The target is the retrovirus-related Pol polyprotein from transposon TNT 1-94, from Phaseoleae, or possibly one domain of it.

Target sequence: MLNSKARNTLMCALTEEEYTKVHSFRTAKQMWDTISITYEGSLEVKCNKLSLLVRKYEHFEMEENESIQTMFGRFQTIINELSFLGRTYDNFNHIDKLLHSLPKKWRPQVTALRASKDLEKLSLEELVGLLKVHEMEL

Starting binder sequence: SMSPEERAARQLELEEQMAEKMAQGRAAMKRLEAKKDGAGYSEEDIEELKRLTREIKELMRQLKELQ

Predicted complex (target, then binder):
Amino acid sequence: MLNSKARNTLMCALTEEEYTKVHSFRTAKQMWDTISITYEGSLEVKCNKLSLLVRKYEHFEMEENESIQTMFGRFQTIINELSFLGRTYDNFNHIDKLLHSLPKKWRPQVTALRASKDLEKLSLEELVGLLKVHEMEL
Amino acid sequence: SMSPEERAARQLELEEQMAEKMAQGRAAMKRLEAKKDGAGYSEEDIEELKRLTREIKELMRQLKELQ
């Protein structure tokens, strides 16, 4: 037969166990909420940066008095930043984007390149080289 | 000593692990909050939440070191 002290000790132990679980949960929740806010903030920053870079890629244009070398440097920077954030495009997409990004005065040369080259097999470096040669002739 | 390609691959791996652990922690929190009015908090869910928090903190630390 449990005496009154033994029974009270058991009831206090059960109450303490419930109290300990509530405390443990509150501690765990506080730590989790802090990490969750930090994580969500880092996702927001990454998403904003990615959206900006995708826009820069899609609207990429060579400037009027810009050299081919300077333009390609800007383009390569955008490609590298997109790749670092996990966004890649195939080589043909890059070739096509660059050709569409050239000013109107380049249109005859772009037409000649599309007619004479297999663009799916052309590297970006080869394209830039061809454009630089033509730039010297302008 | 890590190449740019290796760094990018490592960063992606850490981010994928973090996203998976965040999803697991949200699920554990949802189970715990569903029992909020009752005394039946799952000790296993509390310990899972604590573990996931520690693991995510470590992944964040590793990601910062890549940058």
């Amino acid at each position: 037969m449990l005496n009154s002290k033994a029974r009270n000790t058991l009831m206090c132990a059960l109450t303490e166990e419930e109290y300990t679980k509530v405390h443990s949960f509150r501690t765990a929740k506080q730590m989790w909420d802090t990490i969750s806010i930090t994580y969500e903030g880092s996702l927001e920053v990454k998403c904003n940066k990615l959206s900006l870079l995708v826009r820069k890629y899609e609207h990429f244009e060579m400037e009027e008095n810009e050299s081919i070398q300077t333009m390609f440097g800007r383009f390569q920077t955008i490609i590298n930043e997109l790749s670092f954030l996990g966004r890649t495009y195939d080589n043909f997409n890059h070739i096509d984007k660059l050709l569409h990004s050239l000013p109107k005065k380049w249109r005859p040369q772009v037409t000649a390149l599309r007619a004479s080259k297999d663009l799916e097999k052309l590297s970006l470096e080869e394209l830039v080289g061809l454009l630089k040669v033509h730039e010297m002739e302008l | 000593s890590m190449s740019p390609e290796e760094r990018a691959a490592r960063q992606l791996e850490l981010e994928e692990q973090m996203a998976e652990k965040m999803a697991q922690g949200r699920a554990a929190m949802k189970r715990l909050e569903a029992k909020k009015d009752g005394a039946g908090y799952s000790e296993e869910d509390i310990e899972e939440l604590k573990r996931l928090t520690r693991e995510i903190k470590e992944l964040m630390r590793q990601l910062k070191e890549l940058q």

Nothing here is measured: the structures are computed, and each effect on binding reflects how a structure prediction model judges the interface.

## Variant 1: L49H

With L49H, predicted binding is weaker. In the binder's second helix, leucine 49 rests against the target's A28 and W32. Histidine reaches only W32, and a polar ring may suit this greasy patch less well. Some contacts form elsewhere, but the salt bridge from binder R26 to target E40 breaks, among other losses. We keep leucine.

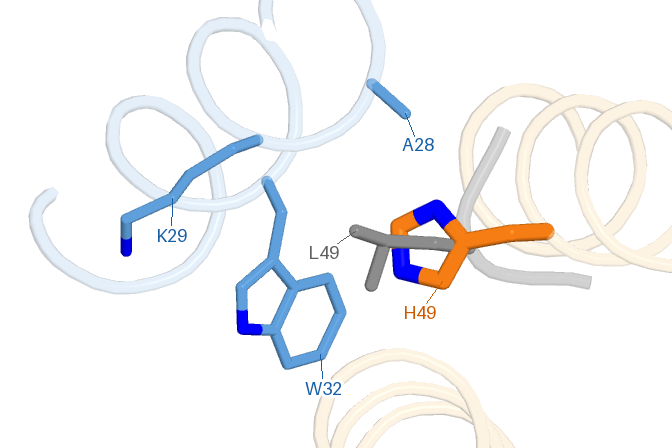
L49H beside target A28, K29 and W32, with the old side chain gray, the new one orange and target residues blue. Throughout, dashed lines are the polar contacts of just the one model drawn; the text follows the consensus of the predictions, so the two can differ.

## Variant 2: Q11N

Q11N brings a predicted gain. Glutamine 11, in the binder's first helix, lies against target F84. Asparagine, one carbon shorter, keeps that contact and adds a hydrogen bond to the F84 backbone, probably because its amide sits at a better distance. Both ends of the binder also engage, with P4 meeting target N80, and L66 and Q67 meeting F84. This becomes the parent sequence.

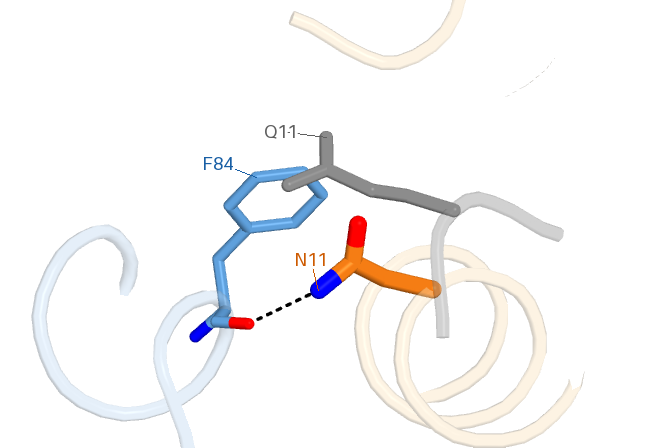
Q11N next to target F84.

## Variant 3: L49Q

Predicted binding is essentially unchanged by L49Q. Glutamine only grazes target A28 and W32, so leucine's snug fit is apparently dispensable, and polarity alone cannot explain the histidine result. The binder's R26 again loses its salt bridge to target E40, while its E33 forms one with target K29, which may compensate. The parent sequence stays.

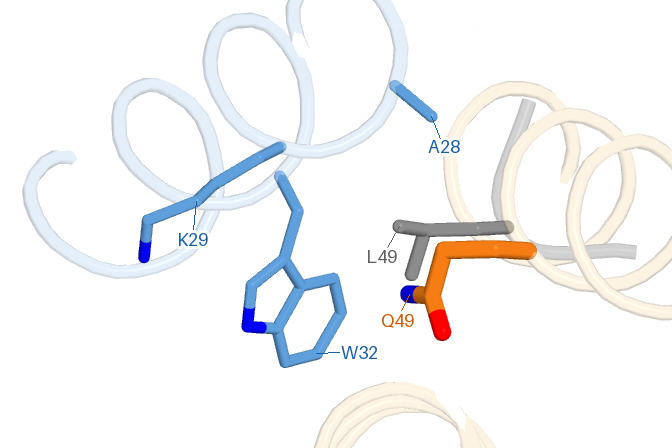
L49Q with target A28, K29 and W32.

## Variant 4: R7Y/M60W/Q67F

The modelled interface deteriorates with R7Y/M60W/Q67F. Methionine 60, in the second helix, spans target I35, T38 and Y39, whereas the stiffer tryptophan misses I35. Near the binder's ends, tyrosine 7 largely gives up arginine's contact with target F84, phenylalanine 67 preserves glutamine's, and L66 loses its own. These larger or more aromatic side chains may simply fit less well, though we cannot single one out. We take none forward.

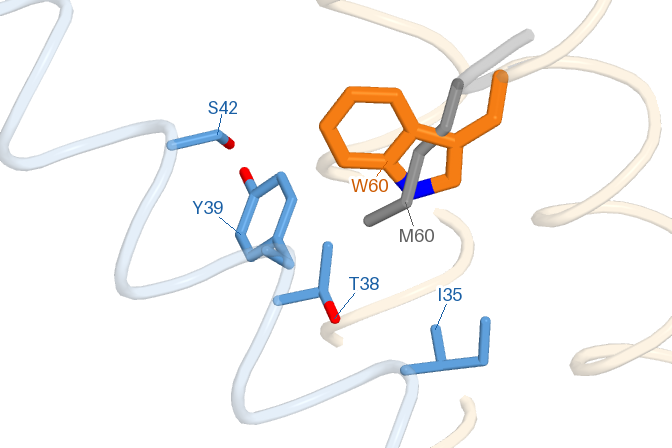
M60W among target I35, T38, Y39 and S42.

## Variant 5: K50A

K50A makes little difference to predicted binding. Lysine 50 in the second helix hydrogen-bonds to target S24 and leans on A28, while alanine is too short for any lasting contact. That hydrogen bond seems to be worth little, perhaps because water satisfies the same groups just as well. Lysine remains in the parent sequence.

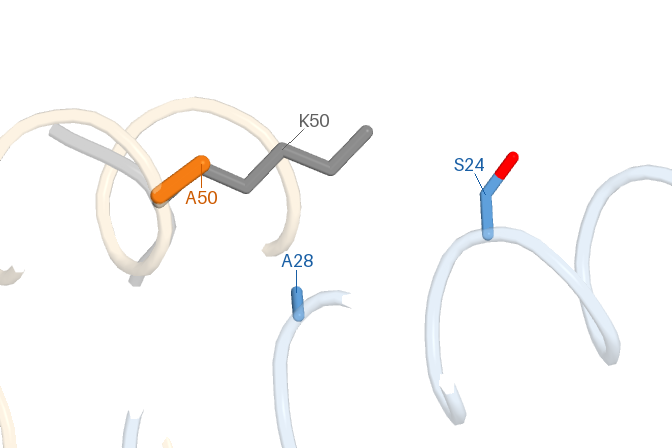
K50A opposite target S24 and A28.

## Variant 6: I46V

The modelled interface holds steady with I46V. Isoleucine 46, early in the second helix, touches target S24 and F25. Valine, a carbon smaller, lets go of S24 but still offers a branched hydrophobic surface to the F25 ring, which appears to be enough. With nothing gained, we keep isoleucine.

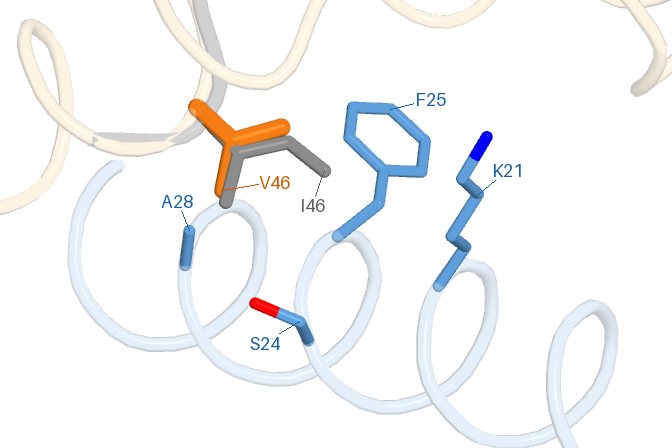
I46V near target K21, S24, F25 and A28.

## Variant 7: M22H/E43G/T53F

For M22H/E43G/T53F we see a predicted loss. In the first helix, histidine 22 retains methionine's contacts with target W32, S36 and Y39 and adds I35. In the second, phenylalanine 53 meets target M31 and I35 as threonine did, and glycine 43, like glutamate, hardly reaches target K21.

These contacts do not explain the loss. Two new rings could crowd the interface, glycine could loosen the helix, and binder R26 no longer pairs with target E40. All three changes are dropped.

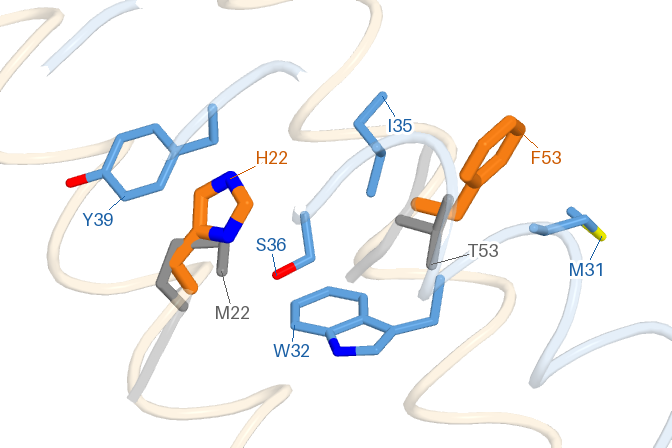
M22H and T53F against target M31, W32, I35, S36 and Y39.

## Variant 8: Y41L

Y41L leaves predicted binding about where it was. Tyrosine 41, in the loop between the binder's helices, covers target V22 and F25. Leucine covers both too, and adds a contact and a backbone hydrogen bond with target K21. The position seems to accept hydrophobic bulk with or without a ring. The parent sequence keeps tyrosine.

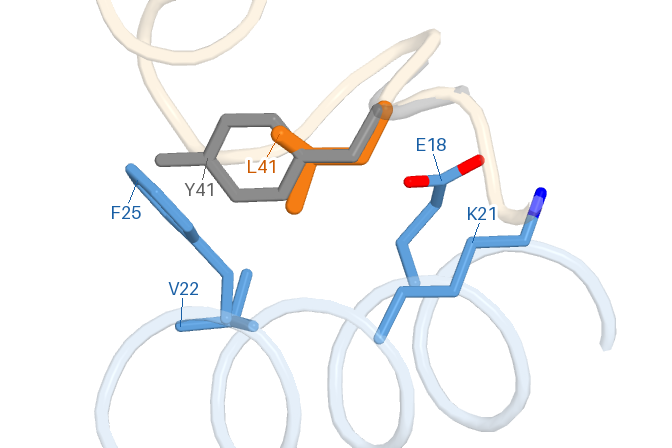
Y41L alongside target E18, K21, V22 and F25.

## Variant 9: R26Y/I46R/K50N

Predicted binding is much weaker with R26Y/I46R/K50N. Tyrosine 26, in the first helix, replaces the salt bridge to target E40 with a hydrogen bond and lies against W32. Arginine 46 keeps target S24 but loses F25, and asparagine 50 gives up the S24 hydrogen bond and just brushes A28. The binder's Y41 also leaves target V22.

Since position 50 tolerates alanine, suspicion falls more on the other two, especially the charge replacing a hydrophobic partner for F25. That remains an inference, and we discard the set.

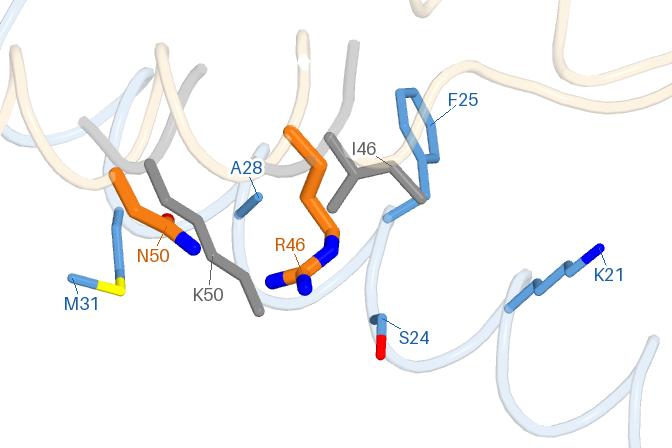
I46R and K50N facing target K21, S24, F25, A28 and M31.

## Variant 10: M22L/R26Y/E33L

M22L/R26Y/E33L, all in the first helix, produces a predicted loss. Leucine 22 holds target W32 and Y39 but misses S36, which methionine reaches. Tyrosine 26 rests on W32 with no bond to E40, and leucine 33 only skims target F25 and K29, hardly more than glutamate did. Both variants containing R26Y fare poorly in the predictions, but neither isolates it. The parent sequence stands.

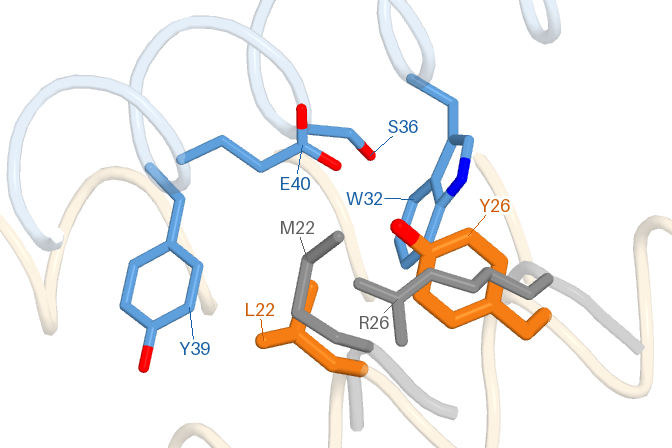
M22L and R26Y with target W32, S36, Y39 and E40.

## Variant 11: K50S

K50S has no appreciable effect on predicted binding. Serine has a hydroxyl, but it does not reproduce lysine's hydrogen bond to target S24, and it scarcely meets A28. As with alanine, the interface appears to manage without a long side chain here. We stay with lysine.

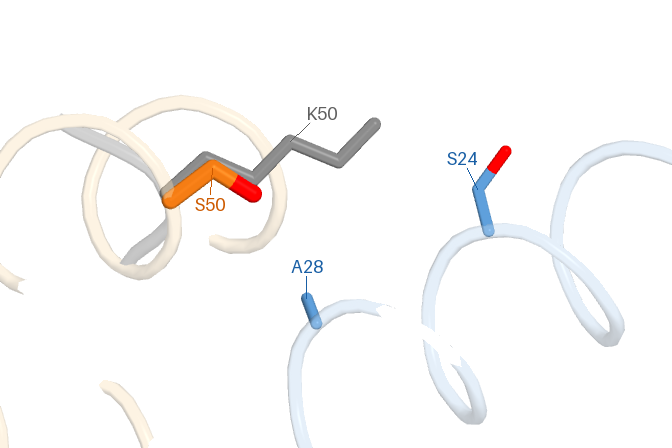
K50S across from target S24 and A28.

## Variant 12: A8S/M22L/M29Y

With A8S/M22L/M29Y, the modelled interface deteriorates sharply. Leucine 22 now touches only target W32, losing S36 and Y39. Tyrosine 29 keeps target K29 and W32 but loses methionine's contact with F25. Position 8 trades a faint contact with target S83 and F84 for an equally faint one with G86.

The first helix seems to shift, as binder L12 meets target L50, G86 and R87 and binder N11 loses its hydrogen bond to F84. Flexible methionines may fit the target's aromatic rings better than these replacements do, but the changes cannot be separated. None is kept.

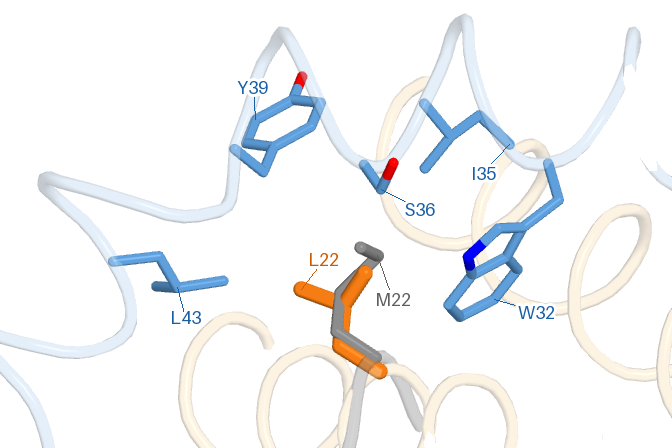
M22L with target W32, I35, S36, Y39 and L43, the old binder laid onto the new pose.

## Variant 13: P4V/E15F/I56Q

P4V/E15F/I56Q gives a large predicted loss. The binder can no longer be placed reliably, so we can only reason from the old contacts. Proline 4 touches target N80, glutamate 15 forms a salt bridge with target K46, and isoleucine 56 sits against target W32 and I35. Removing a charge pair while putting a polar amide into the hydrophobic center could plausibly undo the fit. We keep the parent sequence.

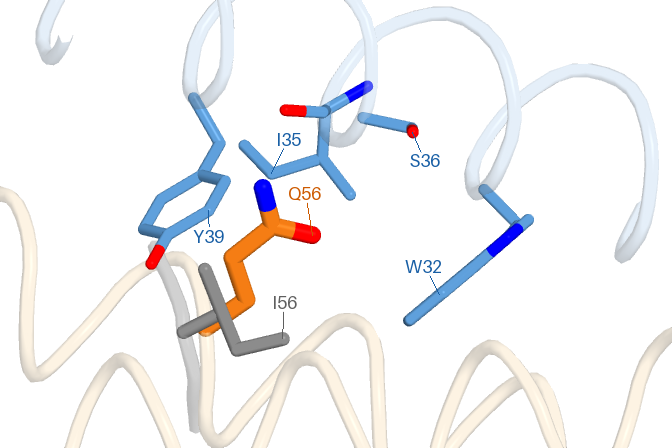
I56Q near target W32, I35, S36 and Y39, with the variant laid onto the earlier design's pose.

## Variant 14: L12Q/E43D/L63A

Predicted binding is stronger with L12Q/E43D/L63A. Leucine 12 in the first helix has no stable partner, but glutamine hydrogen-bonds to the backbone of target S83. In the second helix, aspartate 43 forms a salt bridge with target K21, which the longer glutamate hardly reached. Position 63 has no steady contact as either leucine or alanine, and binder E15 now also presses against target K46.

New polar links at opposite ends of the interface are a plausible cause, though no single change can take the credit. All three enter the parent sequence.

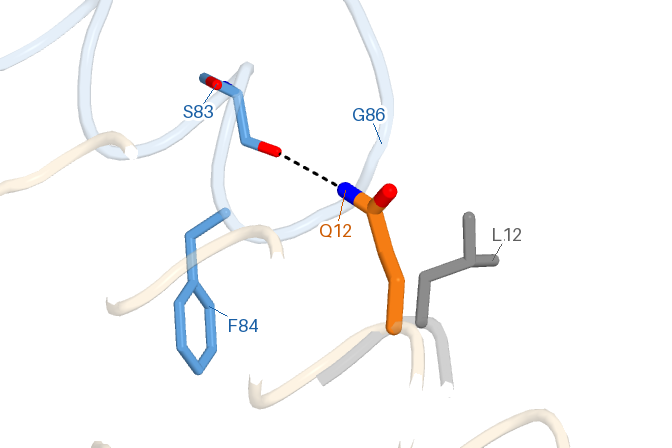
L12Q beside target S83, F84 and G86.

## Variant 15: L49K/I56L/M60K

A large predicted loss follows L49K/I56L/M60K, leaving no trustworthy placement of the binder. In the parent sequence, these second-helix residues form a hydrophobic stripe: L49 on target A28 and W32, I56 on W32 and I35, and M60 on I35, T38 and Y39. Position 49 tolerates neutral glutamine, but burying two lysine charges is likely to cost much more, and leucine 56 alters the shape between them. These changes are left behind.

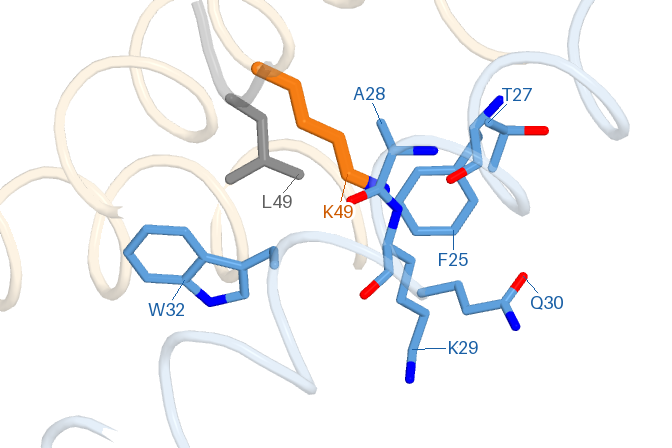
L49K near target F25, T27, A28, K29, Q30 and W32, with the variant laid onto the earlier design's pose.

## Variant 16: P4V/Q12E/K50R

P4V/Q12E/K50R weakens predicted binding. Valine 4 touches target N80 as proline does. Lysine 50 by now contacts only target A28, and arginine adds hydrogen bonds to S24 and T27. Glutamate 12, however, loses the hydrogen bond to the S83 backbone, and binder N11 loses its bond to F84.

Glutamate lacks glutamine's amide donor, so it could not serve a backbone carbonyl. That loss may outweigh extra bonds at position 50, which has seemed to matter little. We retain the parent sequence.

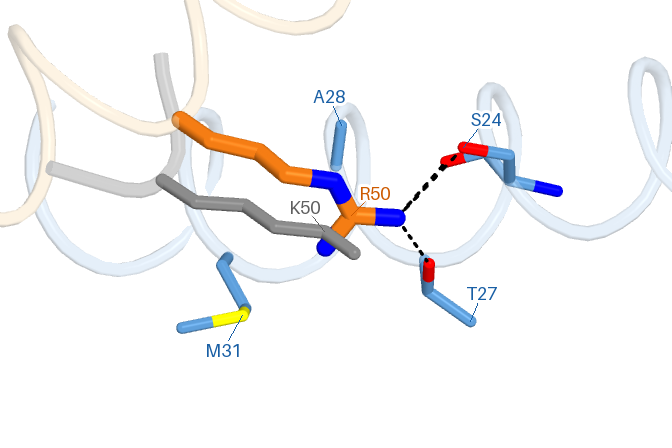
K50R with target S24, T27, A28 and M31.

## Variant 17: M22I/E33F/A39G

Predicted binding is much the same with M22I/E33F/A39G. Isoleucine 22 keeps only target Y39, phenylalanine 33 settles against target K29, and glycine 39 in the loop loses alanine's contact with target E18. The binder's Q12 also loses its hydrogen bond to target S83.

The new phenylalanine contact may offset these losses, but evidently neither methionine 22 nor that hydrogen bond is indispensable. The parent sequence is unchanged.

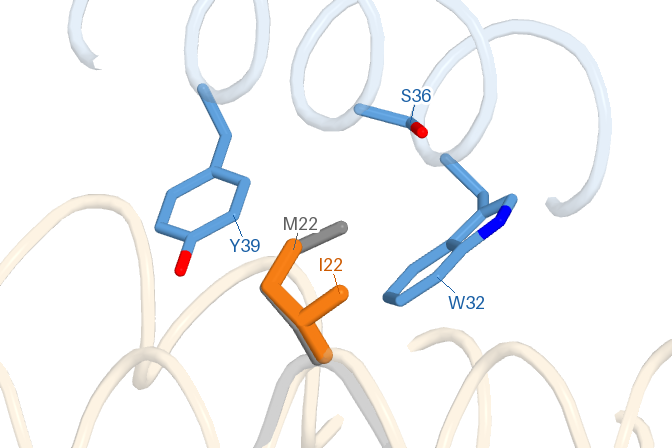
M22I by target W32, S36 and Y39.

## Variant 18: E15W/L32I/L66K

The modelled interface deteriorates markedly with E15W/L32I/L66K. Tryptophan 15 spreads over target Y39, S42, L43 and K46, but cannot make glutamate's salt bridge. Isoleucine 32 keeps leucine's contact with target F25, while lysine 66 nearly loses leucine's contact with F84. Binder Q12 also loses its bond to target S83.

Both variants with a ring at position 15 suffer large predicted losses, which suggests that the charge pair matters, although each carries other changes. We do not adopt this one.

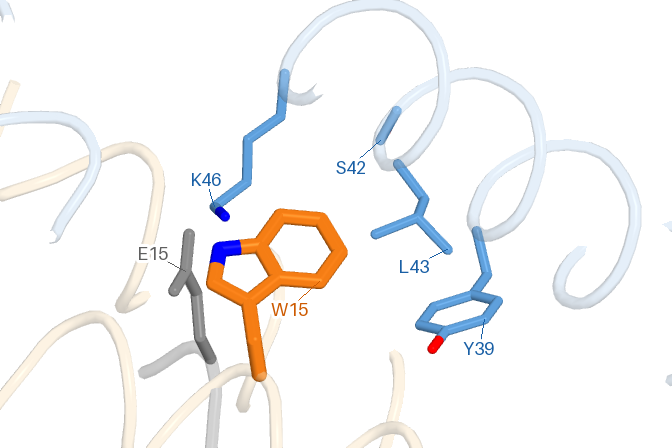
E15W against target Y39, S42, L43 and K46.

## What this target wants

The best design is variant 14, which carries Q11N/L12Q/E43D/L63A. Its modelled interface is confident, and its predicted binding is far stronger than that of the starting binder.

Final binder sequence: SMSPEERAARNQELEEQMAEKMAQGRAAMKRLEAKKDGAGYSDEDIEELKRLTREIKELMRQAKELQ

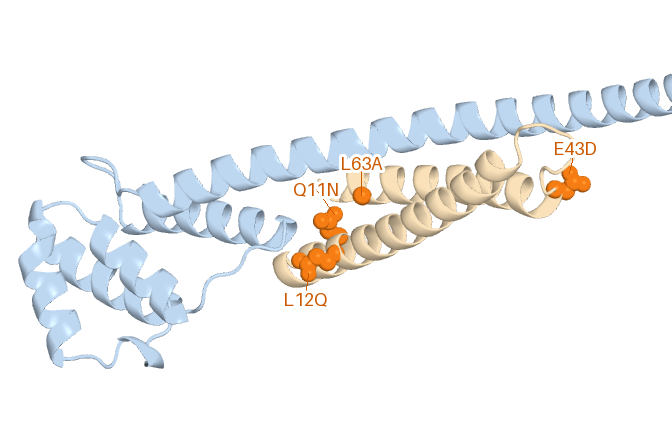
The final complex, with the target pale blue, the binder pale orange and side chains that differ from the start as orange spheres.

The predictions favor a hydrophobic center over the target's F25, W32, I35 and Y39. The binder supplies it with M18, M22, M29 and L32 in the first helix, Y41 in the loop, and I46, L49, T53, I56 and M60 in the second helix. There is some freedom: valine serves at 46, leucine at 41 and glutamine at 49, and position 50 can be small.

Around that center, the predictions favor polar side chains of suitable length. The clearest case is asparagine 11, bonded to the backbone of target F84. They also support glutamine 12 near target S83, aspartate 43 opposite target K21, glutamate 15 opposite target K46 and, less certainly, arginine 26 opposite target E40.

They argue against histidine at 49 and, on the evidence of combined changes, against charges at 46, 49 and 60, a polar residue at 56, and bulky rings at 15, 26, 29, 53 or 60. Extra contacts alone do not ensure a predicted gain, and the improvements here come with well-placed polar links around a hydrophobic center left intact.